The target is a response regulatory domain-containing protein from Burkholderiaceae, possibly one domain of it: MNKRAYESSTAQCALWNRRQLRLEREARRVLVASTERALAESLVKLFDLKGFPARFVADVSSLRHSVSEWQPHVLFIDTRLGGCANYALVRELRAHREDANRLVVAMSGFLPEEPLAALKEAGYDGHCRRPCPVWQMTDILDEFFACHLVR

The starting design is a helical minibinder of 77 residues: SERLIDLGVKQFESYLKEVKEKFGPGKLSPEIIKIIEDYQKSLINEVVESVEDKSLDEKVRKELRARLDEVYREVLG

Here is the predicted structure of the unmutated complex.
């Protein structure tokens, strides 16, 4: 088990796997996968303003396409996406060798809180409880890319 | 359901105090205001989805919205 990482002082966000990756200096791509379009569009706009090229997708098919074609380095995935219990989507993402270059963060349930153990077992690297303040998400991005950029 | 509403209210109050700390004092940009509005809608949806008795959904939604609007005025006024 990775050492715990507490980038947030609240219970809304935690990373338990920081991924020790080499990233291209220019590669700061962020994908938001969510069924809540208005919130996702606002997040993407704010991420862009902070210097993180960002896109959103609203369904599993679009997610798979974007991962394949755009190769995002950080994914925030609403755990409701995909429809199947047991987190089949993140398990699929982790089956590919190239996933070593990706941080995958669950946007997880709040009431009731989704069990962290299940998220960890499925292959998520951390979570943000829905709804999550955008600045806690950008803190994750700042820290991840600062720690893993290739010069 | 009243406990769930109280949890939602406390969550929103904490969120708005964070907003004020991060982006205040002063006038918030239209982009930040939109984010707050979207957060509020998402929070209401999360609370309503947690209500076991679905016949109460509209009652919970209306009460929570009213209390969240009040908290908004109190914190960011």
């Amino acid at each position: 088990m990775n050492k715990r990482a507490y980038e947030s002082s609240t219970a809304q966000c935690a990373l338990w796997n920081r991924r020790q990756l080499r990233l291209e200096r220019e590669a700061r791509r962020v994908l938001v996968a969510s069924t809540e379009r208005a919130l996702a569009e606002s997040l993407v706009k704010l991420f862009d303003l902070k210097g993180f090229p960002a896109r959103f997708v609203a369904d599993v098919s679009s997610l798979r396409h974007s991962v394949s074609e755009w190769q995002p380095h950080v994914l925030f995935i609403d755990t409701r996406l995909g429809g199947c219990a047991n987190y089949a989507l993140v398990r699929e993402l982790r089956a590919h060798r190239e996933d070593a270059n990706r941080l995958v963060v669950a946007m997880s349930g709040f009431l009731p809180e989704e069990p962290l153990a299940a998220l960890k077992e499925a292959g998520y690297d951390g979570h943000c409880r829905r709804p999550c303040p955008v600045w806690q998400m950008t803190d994750i991005l700042d820290e991840f890319f600062a720690c893993h950029l290739v010069r | 359901s009243e406990r769930l509403i109280d949890l939602g209210v406390k969550q929103f109050e904490s969120y708005l105090k964070e907003v004020k700390e991060k982006f205040g004092p002063g006038k918030l940009s239209p982009e930040i205001i939109k984010i707050i509005e979207d957060y509020q809608k998402s929070l209401i949806n999360e609370v309503v989805e947690s209500v076991e008795d679905k016949s109460l959904d509209e009652k919970v939604r209306k009460e929570l919205r009213a209390r969240l609007d009040e908290v908004y005025r109190e914190v960011l006024g």

The site centres on the target's loop from Arg130 to Pro133. The binder's first helix meets target Leu111, Pro133 and Trp135, while its second runs from target Leu46 across the loop to target Arg80. Below, residues belong to the binder unless marked as the target's. All structures and binding effects here are computed predictions, not experimental findings.

The first candidate puts glutamate in place of Asp38, arginine in place of Tyr39 and aspartate in place of Ser50. The originals hydrogen-bond to target Ser42, Pro131 and Leu111, respectively. Predicted affinity decreases sharply. No reliable pose emerges, so contacts cannot explain the loss.

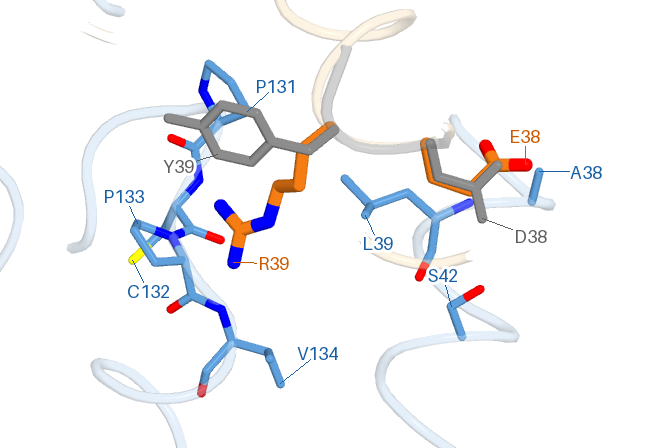
Arginine for Tyr39 and glutamate for Asp38, laid onto the earlier pose near target Ser42 and Pro131, with old side chains gray, new ones orange and target residues blue. These views use one predicted model apiece and draw its polar contacts as dashes; the text follows the consensus of the predictions, so the two can differ.

Next come methionine in place of Glu18 and valine in place of Lys22, both touching target Trp135, with phenylalanine in place of Ser50, beside target Leu111. This candidate ranks far lower. Its placement is also uncertain, leaving the cause open.

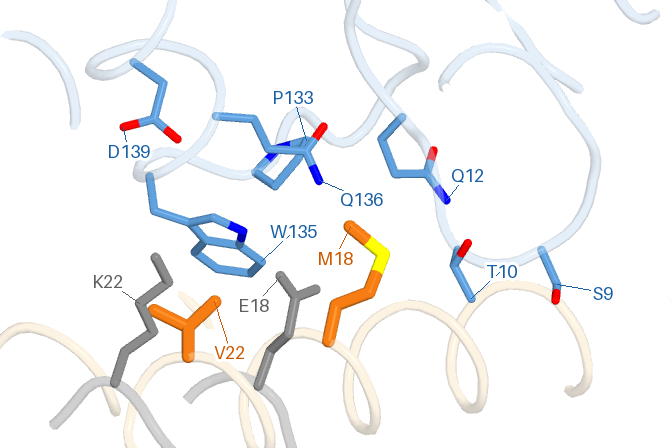
Methionine for Glu18 and valine for Lys22, near target Trp135 and Asp139.

Valine in place of Ile35 accompanies asparagine in place of Asp38 and glutamine in place of Leu43. Ile35 touches target Ser42, Leu46 and Val134; Asp38, target Ala38, Leu39 and Ser42; and Leu43, target Pro131. The candidate is predicted to bind better and becomes the incumbent, the design on which further mutations are made. Asn38 adds a hydrogen bond to target Ala38's backbone, Val35 loses target Val134, and Gln43 moves to target Phe110. An amide can donate a hydrogen bond where a carboxylate cannot, which may help, though no mutation is isolated.

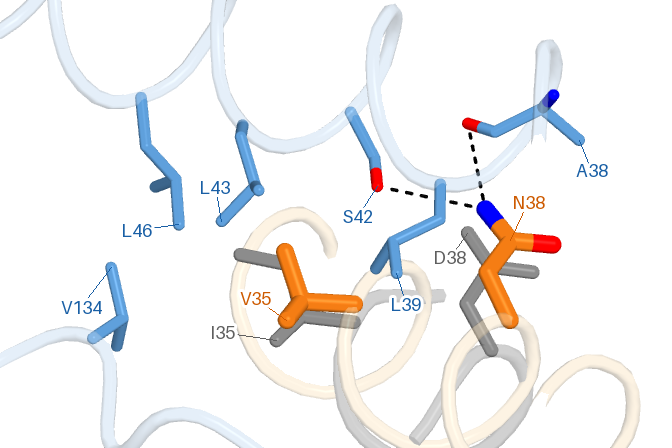
Valine for Ile35 and asparagine for Asp38, near target Ala38, Ser42 and Leu46.

Methionine goes in place of Gly8, which grazes target Phe110; valine in place of Glu31, against target Leu46 and Leu49; and tryptophan in place of Ser42, against target Glu36. The result comes out far behind in the prediction. Met8 and Trp42 both reach target Pro131, while Gln11 loses its hold on that loop. The added bulk may displace useful contacts.

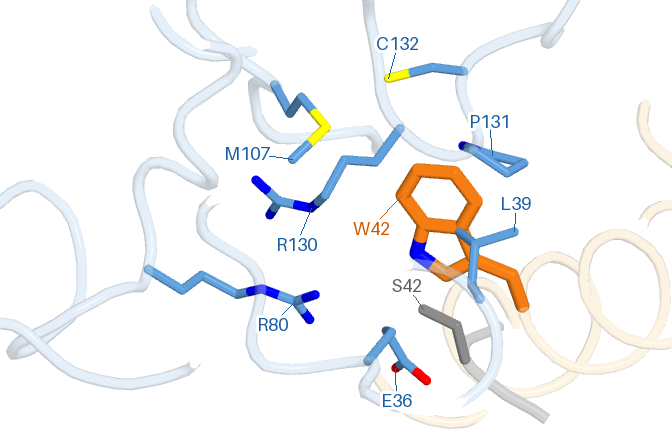
Tryptophan for Ser42, among target Glu36, Leu39, Arg130 and Pro131.

Another candidate has isoleucine in place of Glu18, glutamine in place of Tyr39 and glycine in place of Asn45. The old residues contact the target's Trp135, central loop and Glu36, respectively. The ranking hardly moves, and the incumbent stays. Gln39 keeps a hydrogen bond to target Cys132's backbone, and Ile18 adds target Gln12 and Pro133, perhaps offsetting the bond lost with Asn45.

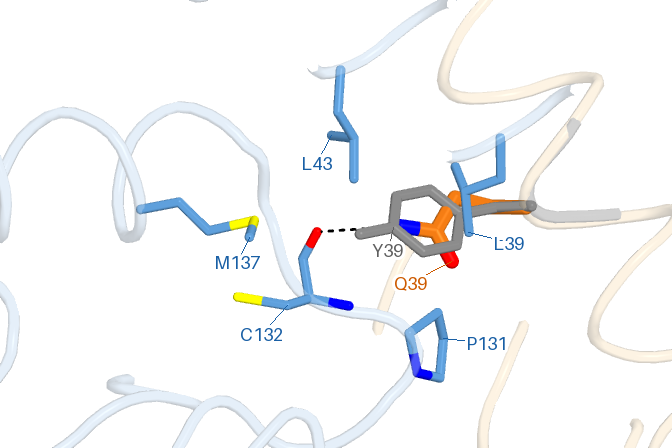
Glutamine for Tyr39, beside target Leu39, Pro131 and Cys132.

Arginine now goes in place of both Gln11 and Lys22, with leucine back in place of Gln43. Gln11 contacts target Phe110, Arg130 and Pro131, Lys22 lies on target Trp135, and Gln43 on target Phe110. Predicted affinity increases, and all three mutations carry forward. Arg11 hydrogen-bonds to the backbone of target Arg129 and Pro131. Arg22 keeps its packing and adds a salt bridge to target Asp139, while Leu43 regains target Pro131. Arginine's reach and multiple hydrogen-bond donors plausibly suit both positions, although the leucine may contribute too.

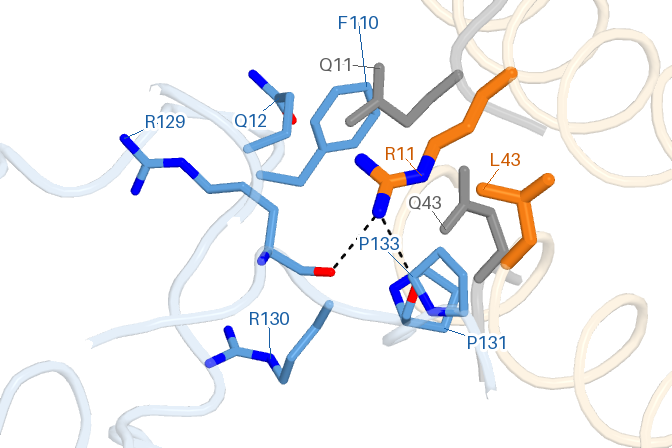
Arginine for Gln11 and leucine for Gln43, near target Phe110, Arg129 and Pro131.

The next mutations are methionine in place of Tyr15, which rests on target Pro133 and Trp135; lysine in place of Leu43, on target Pro131; and methionine in place of Val47, which brushes target Leu111. Together they are predicted to destabilize the complex greatly. Met15 loses target Trp135, while Lys43 bonds to target Cys132's backbone. Losing aromatic packing and bringing a charge against proline could both be costly.

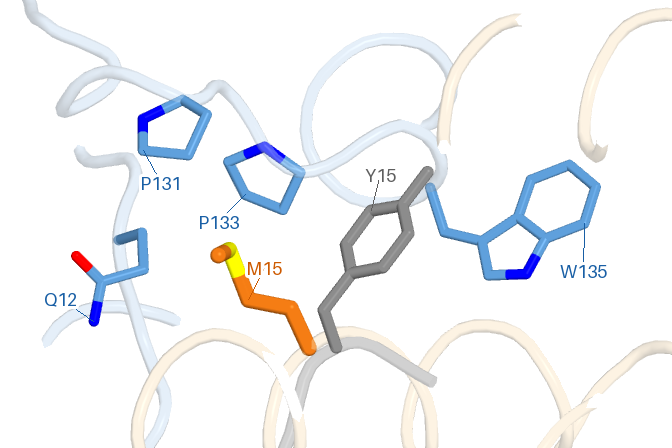
Methionine for Tyr15, near target Pro131, Pro133 and Trp135.

Lysine in place of both Arg11 and Arg22 comes with phenylalanine in place of Tyr39. Arg11 and Tyr39 bond to the target's backbone, and Arg22 pairs with target Asp139. This candidate is predicted to bind worse. All three replacements still pack, but those polar links vanish, suggesting that similar charge or shape is not enough.

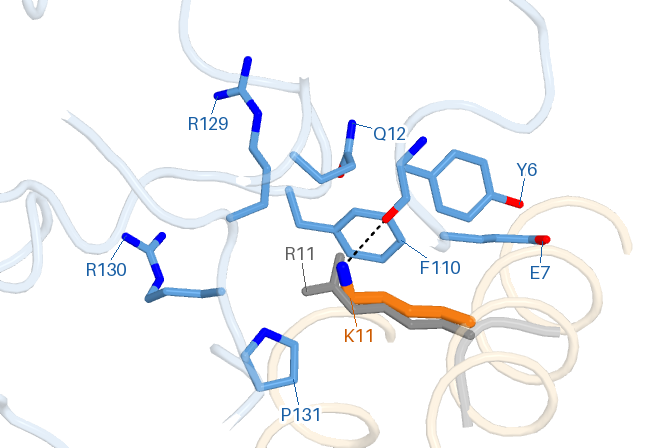
Lysine for Arg11, near target Phe110, Arg129 and Pro131.

Tyrosine in place of Glu18 joins aspartate in place of Asn45 and serine in place of Val47. The originals meet target Trp135, Glu36 and, faintly, Leu111. Predicted affinity decreases steeply. Tyr18 gains a hydrogen bond to target Asp139, but Asp45 loses target Glu36, and Tyr39 its bond to target Pro131. Repulsion between Asp45 and the target's glutamate is one plausible cause.

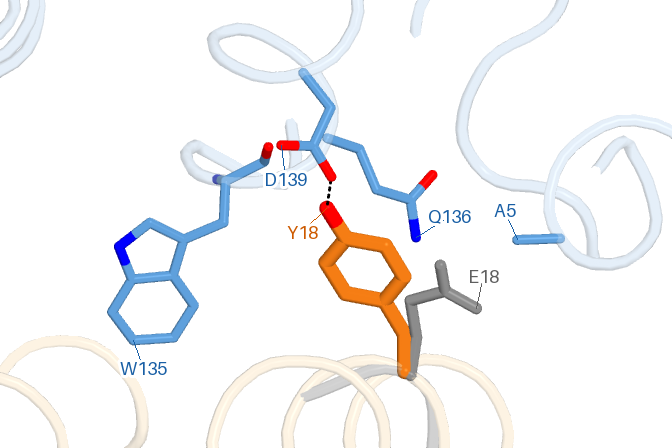
Tyrosine for Glu18 near target Trp135 and Asp139, with the old binder laid onto the new pose.

The following candidate carries methionine in place of Val19, arginine in place of Asn45 and tryptophan in place of Glu49, whose respective partners are target Trp135, Glu36 and Arg80. It ranks about level with the incumbent, which remains. Met19 adds target Val134 and Arg45 forms a salt bridge with target Glu36, while Trp49 trades a salt bridge for packing. Gains and losses may cancel.

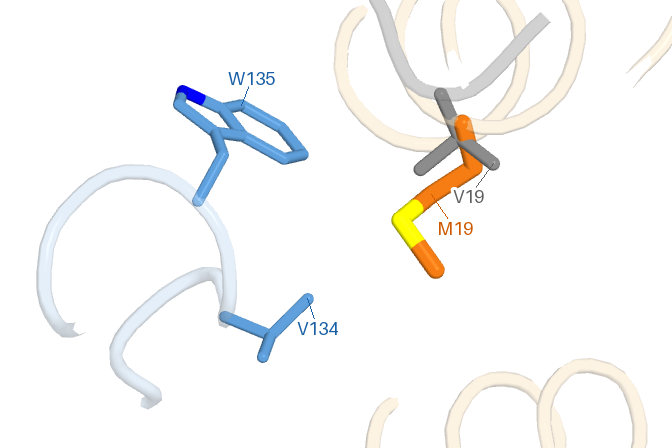
Methionine for Val19, beside target Val134 and Trp135.

Alanine goes in place of Val35, which now touches target Ser42, Leu46 and Val134; histidine in place of Leu43, on target Pro131; and threonine in place of Glu49, paired with target Arg80. The candidate ranks lower. His43 retains its contact, but Ala35 scarcely reaches the target and Thr49 makes no lasting contact. Thinner packing and the missing salt bridge are likely contributors.

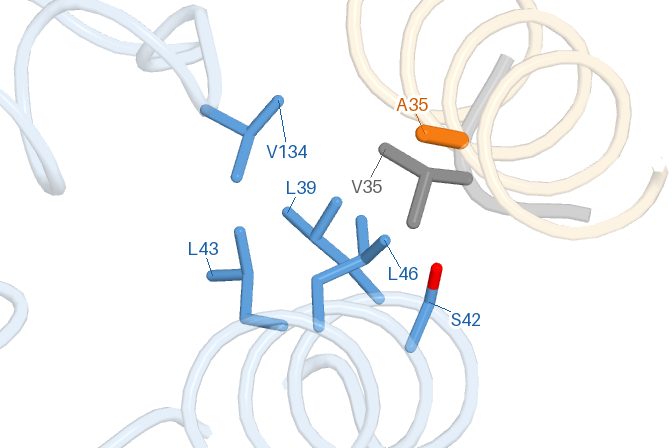
Alanine for Val35, facing target Ser42, Leu46 and Val134.

Tyrosine in place of Phe12 and arginine in place of Glu74 alter positions without steady target contact, while aspartate in place of Asn38 alters one bonded to target Ala38 and Ser42. Predicted affinity is essentially unchanged, and the incumbent holds. Asp38 loses the bond to target Ala38 but keeps its other contacts, so that bond seems to matter little here.

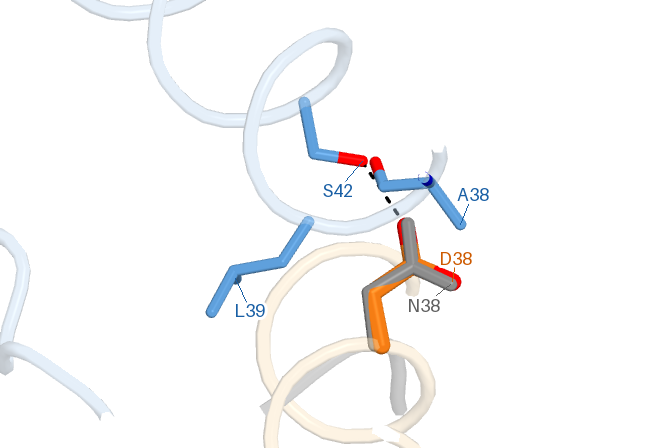
Aspartate for Asn38, beside target Ala38, Leu39 and Ser42.

Tyrosine in place of Glu18 appears again, with isoleucine in place of both Asn38 and Leu43. Glu18 touches target Trp135; Asn38, target Ala38, Leu39 and Ser42; and Leu43, target Pro131. The prediction puts this candidate far behind. Tyr18 bonds to target Asp139 and Ile43 keeps its contact, but Ile38 disengages and the binder shifts, loosening Val35. Position 38 may need a small polar group to anchor the helix.

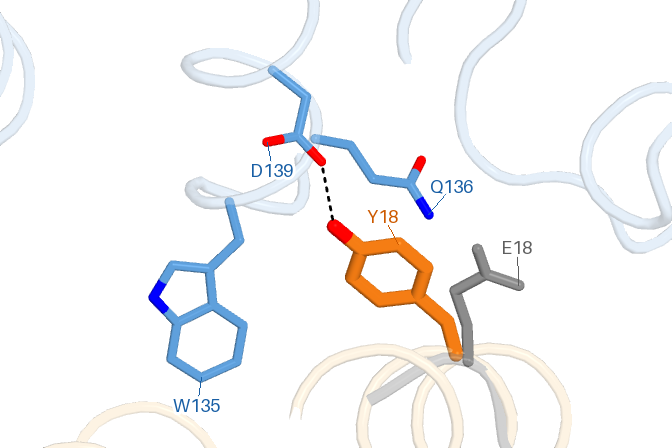
Tyrosine for Glu18 by target Trp135, Gln136 and Asp139, with the old binder laid onto the new pose.

Aspartate in place of Glu31, methionine in place of Val35 and tyrosine in place of Asn38 change a stretch lying along the target's helix from Ala38 to Leu49. They are predicted to destabilize the complex. Asp31 and Tyr38 have no stable partners, and Met35 lies against target Val134 and Trp135. All three leave the helix, which probably explains the decline.

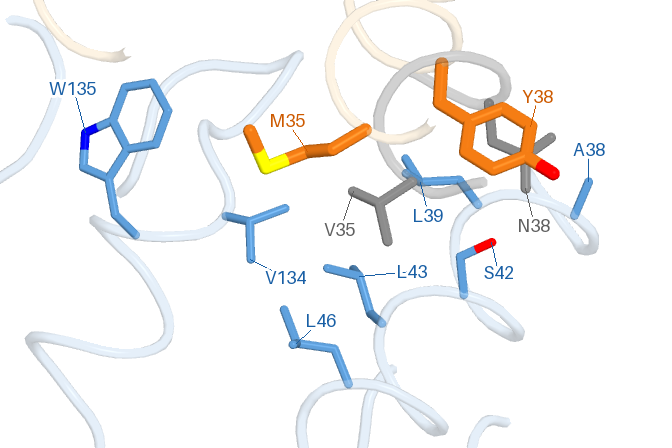
Methionine for Val35 and tyrosine for Asn38, near target Ser42, Leu46, Val134 and Trp135.

Arginine in place of Leu7, which skims target Leu111, is combined with aspartate in place of Asn38, bonded to target Ala38 and Ser42, and valine in place of the binder's Ser42, bonded to target Glu36. The candidate is predicted to bind much worse. Arg7 gains a salt bridge to target Glu113, yet neither Val42 nor Asn45 hydrogen-bonds to target Glu36. Since Asp38 is tolerated in an earlier candidate, suspicion falls on the lost serine hydroxyl, though Arg7 cannot be excluded.

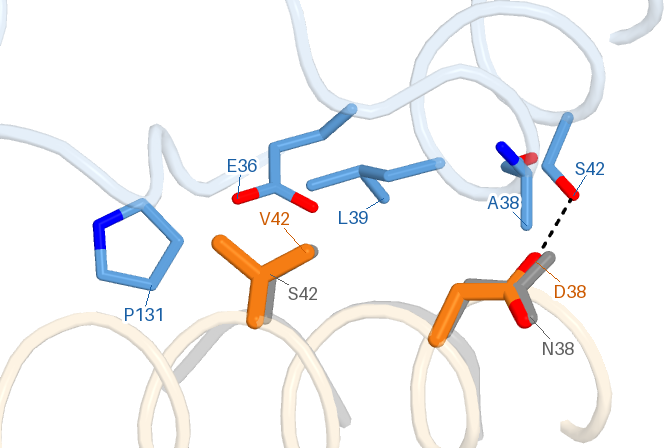
Aspartate for Asn38 and valine for Ser42, near target Glu36, Leu39 and Pro131.

Methionine in place of Tyr15 comes with leucine in place of Ser42 and aspartate in place of Glu49. Tyr15 touches target Pro133 and Trp135; Ser42, target Glu36 and Pro131; and Glu49, target Arg80. This combination ranks far lower. The replacements lose target Pro133, Glu36 and Arg80, respectively. Leucine has no hydroxyl to offer, and aspartate may be too short for the salt bridge.

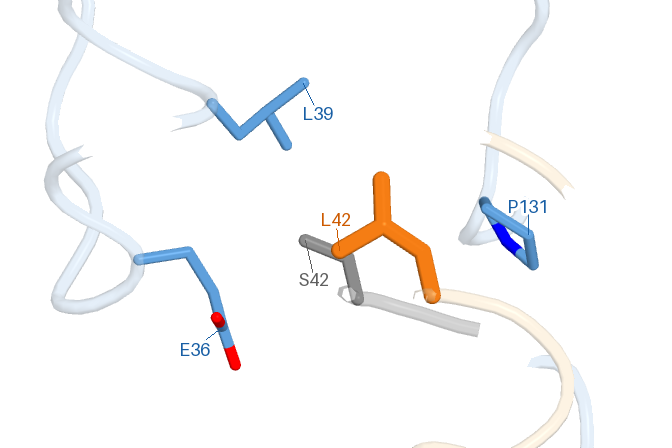
Leucine for Ser42, near target Glu36, Leu39 and Pro131.

The best design overall is the sixth candidate, which differs from the start by Arg11, Arg22, Val35 and Asn38 and is predicted to bind far better, with a confidently modelled interface: SERLIDLGVKRFESYLKEVKERFGPGKLSPEIIKVIENYQKSLINEVVESVEDKSLDEKVRKELRARLDEVYREVLG

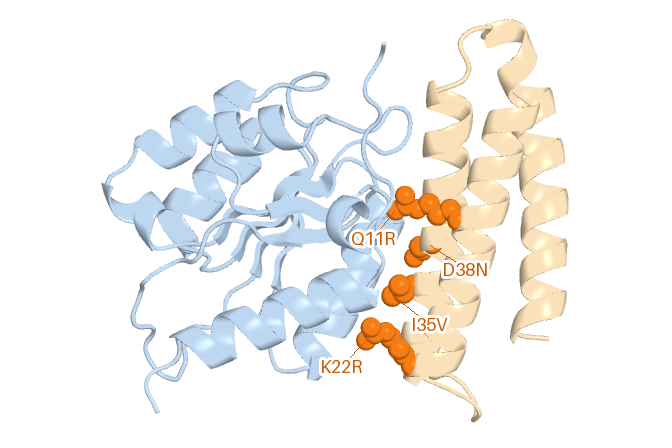
The final complex, with the target pale blue, the binder pale orange and side chains that differ from the start as orange spheres.

The predictions favor a binder that both packs against the target's central loop and hydrogen-bonds to its backbone. That means arginine at 11, a hydrogen-bonding side chain such as tyrosine at 39, and leucine at 43. Around target Trp135, they favor aromatic Tyr15, a nonpolar residue at 19, and Arg22 reaching target Asp139. Along the target's helix, they favor Glu31, a branched nonpolar residue at 35, and asparagine or aspartate at 38. Small, polar Ser42 and a donor at 45 suit target Glu36, while Glu46 and Glu49 pair with target Arg80.

Because mutations come in groups, the cautions are inferences: avoid larger nonpolar residues at 38 and 42, methionine at 15, tyrosine at 18, alanine at 35 and an acid at 45. Extra contacts alone do not ensure higher predicted affinity, especially when existing hydrogen bonds are lost.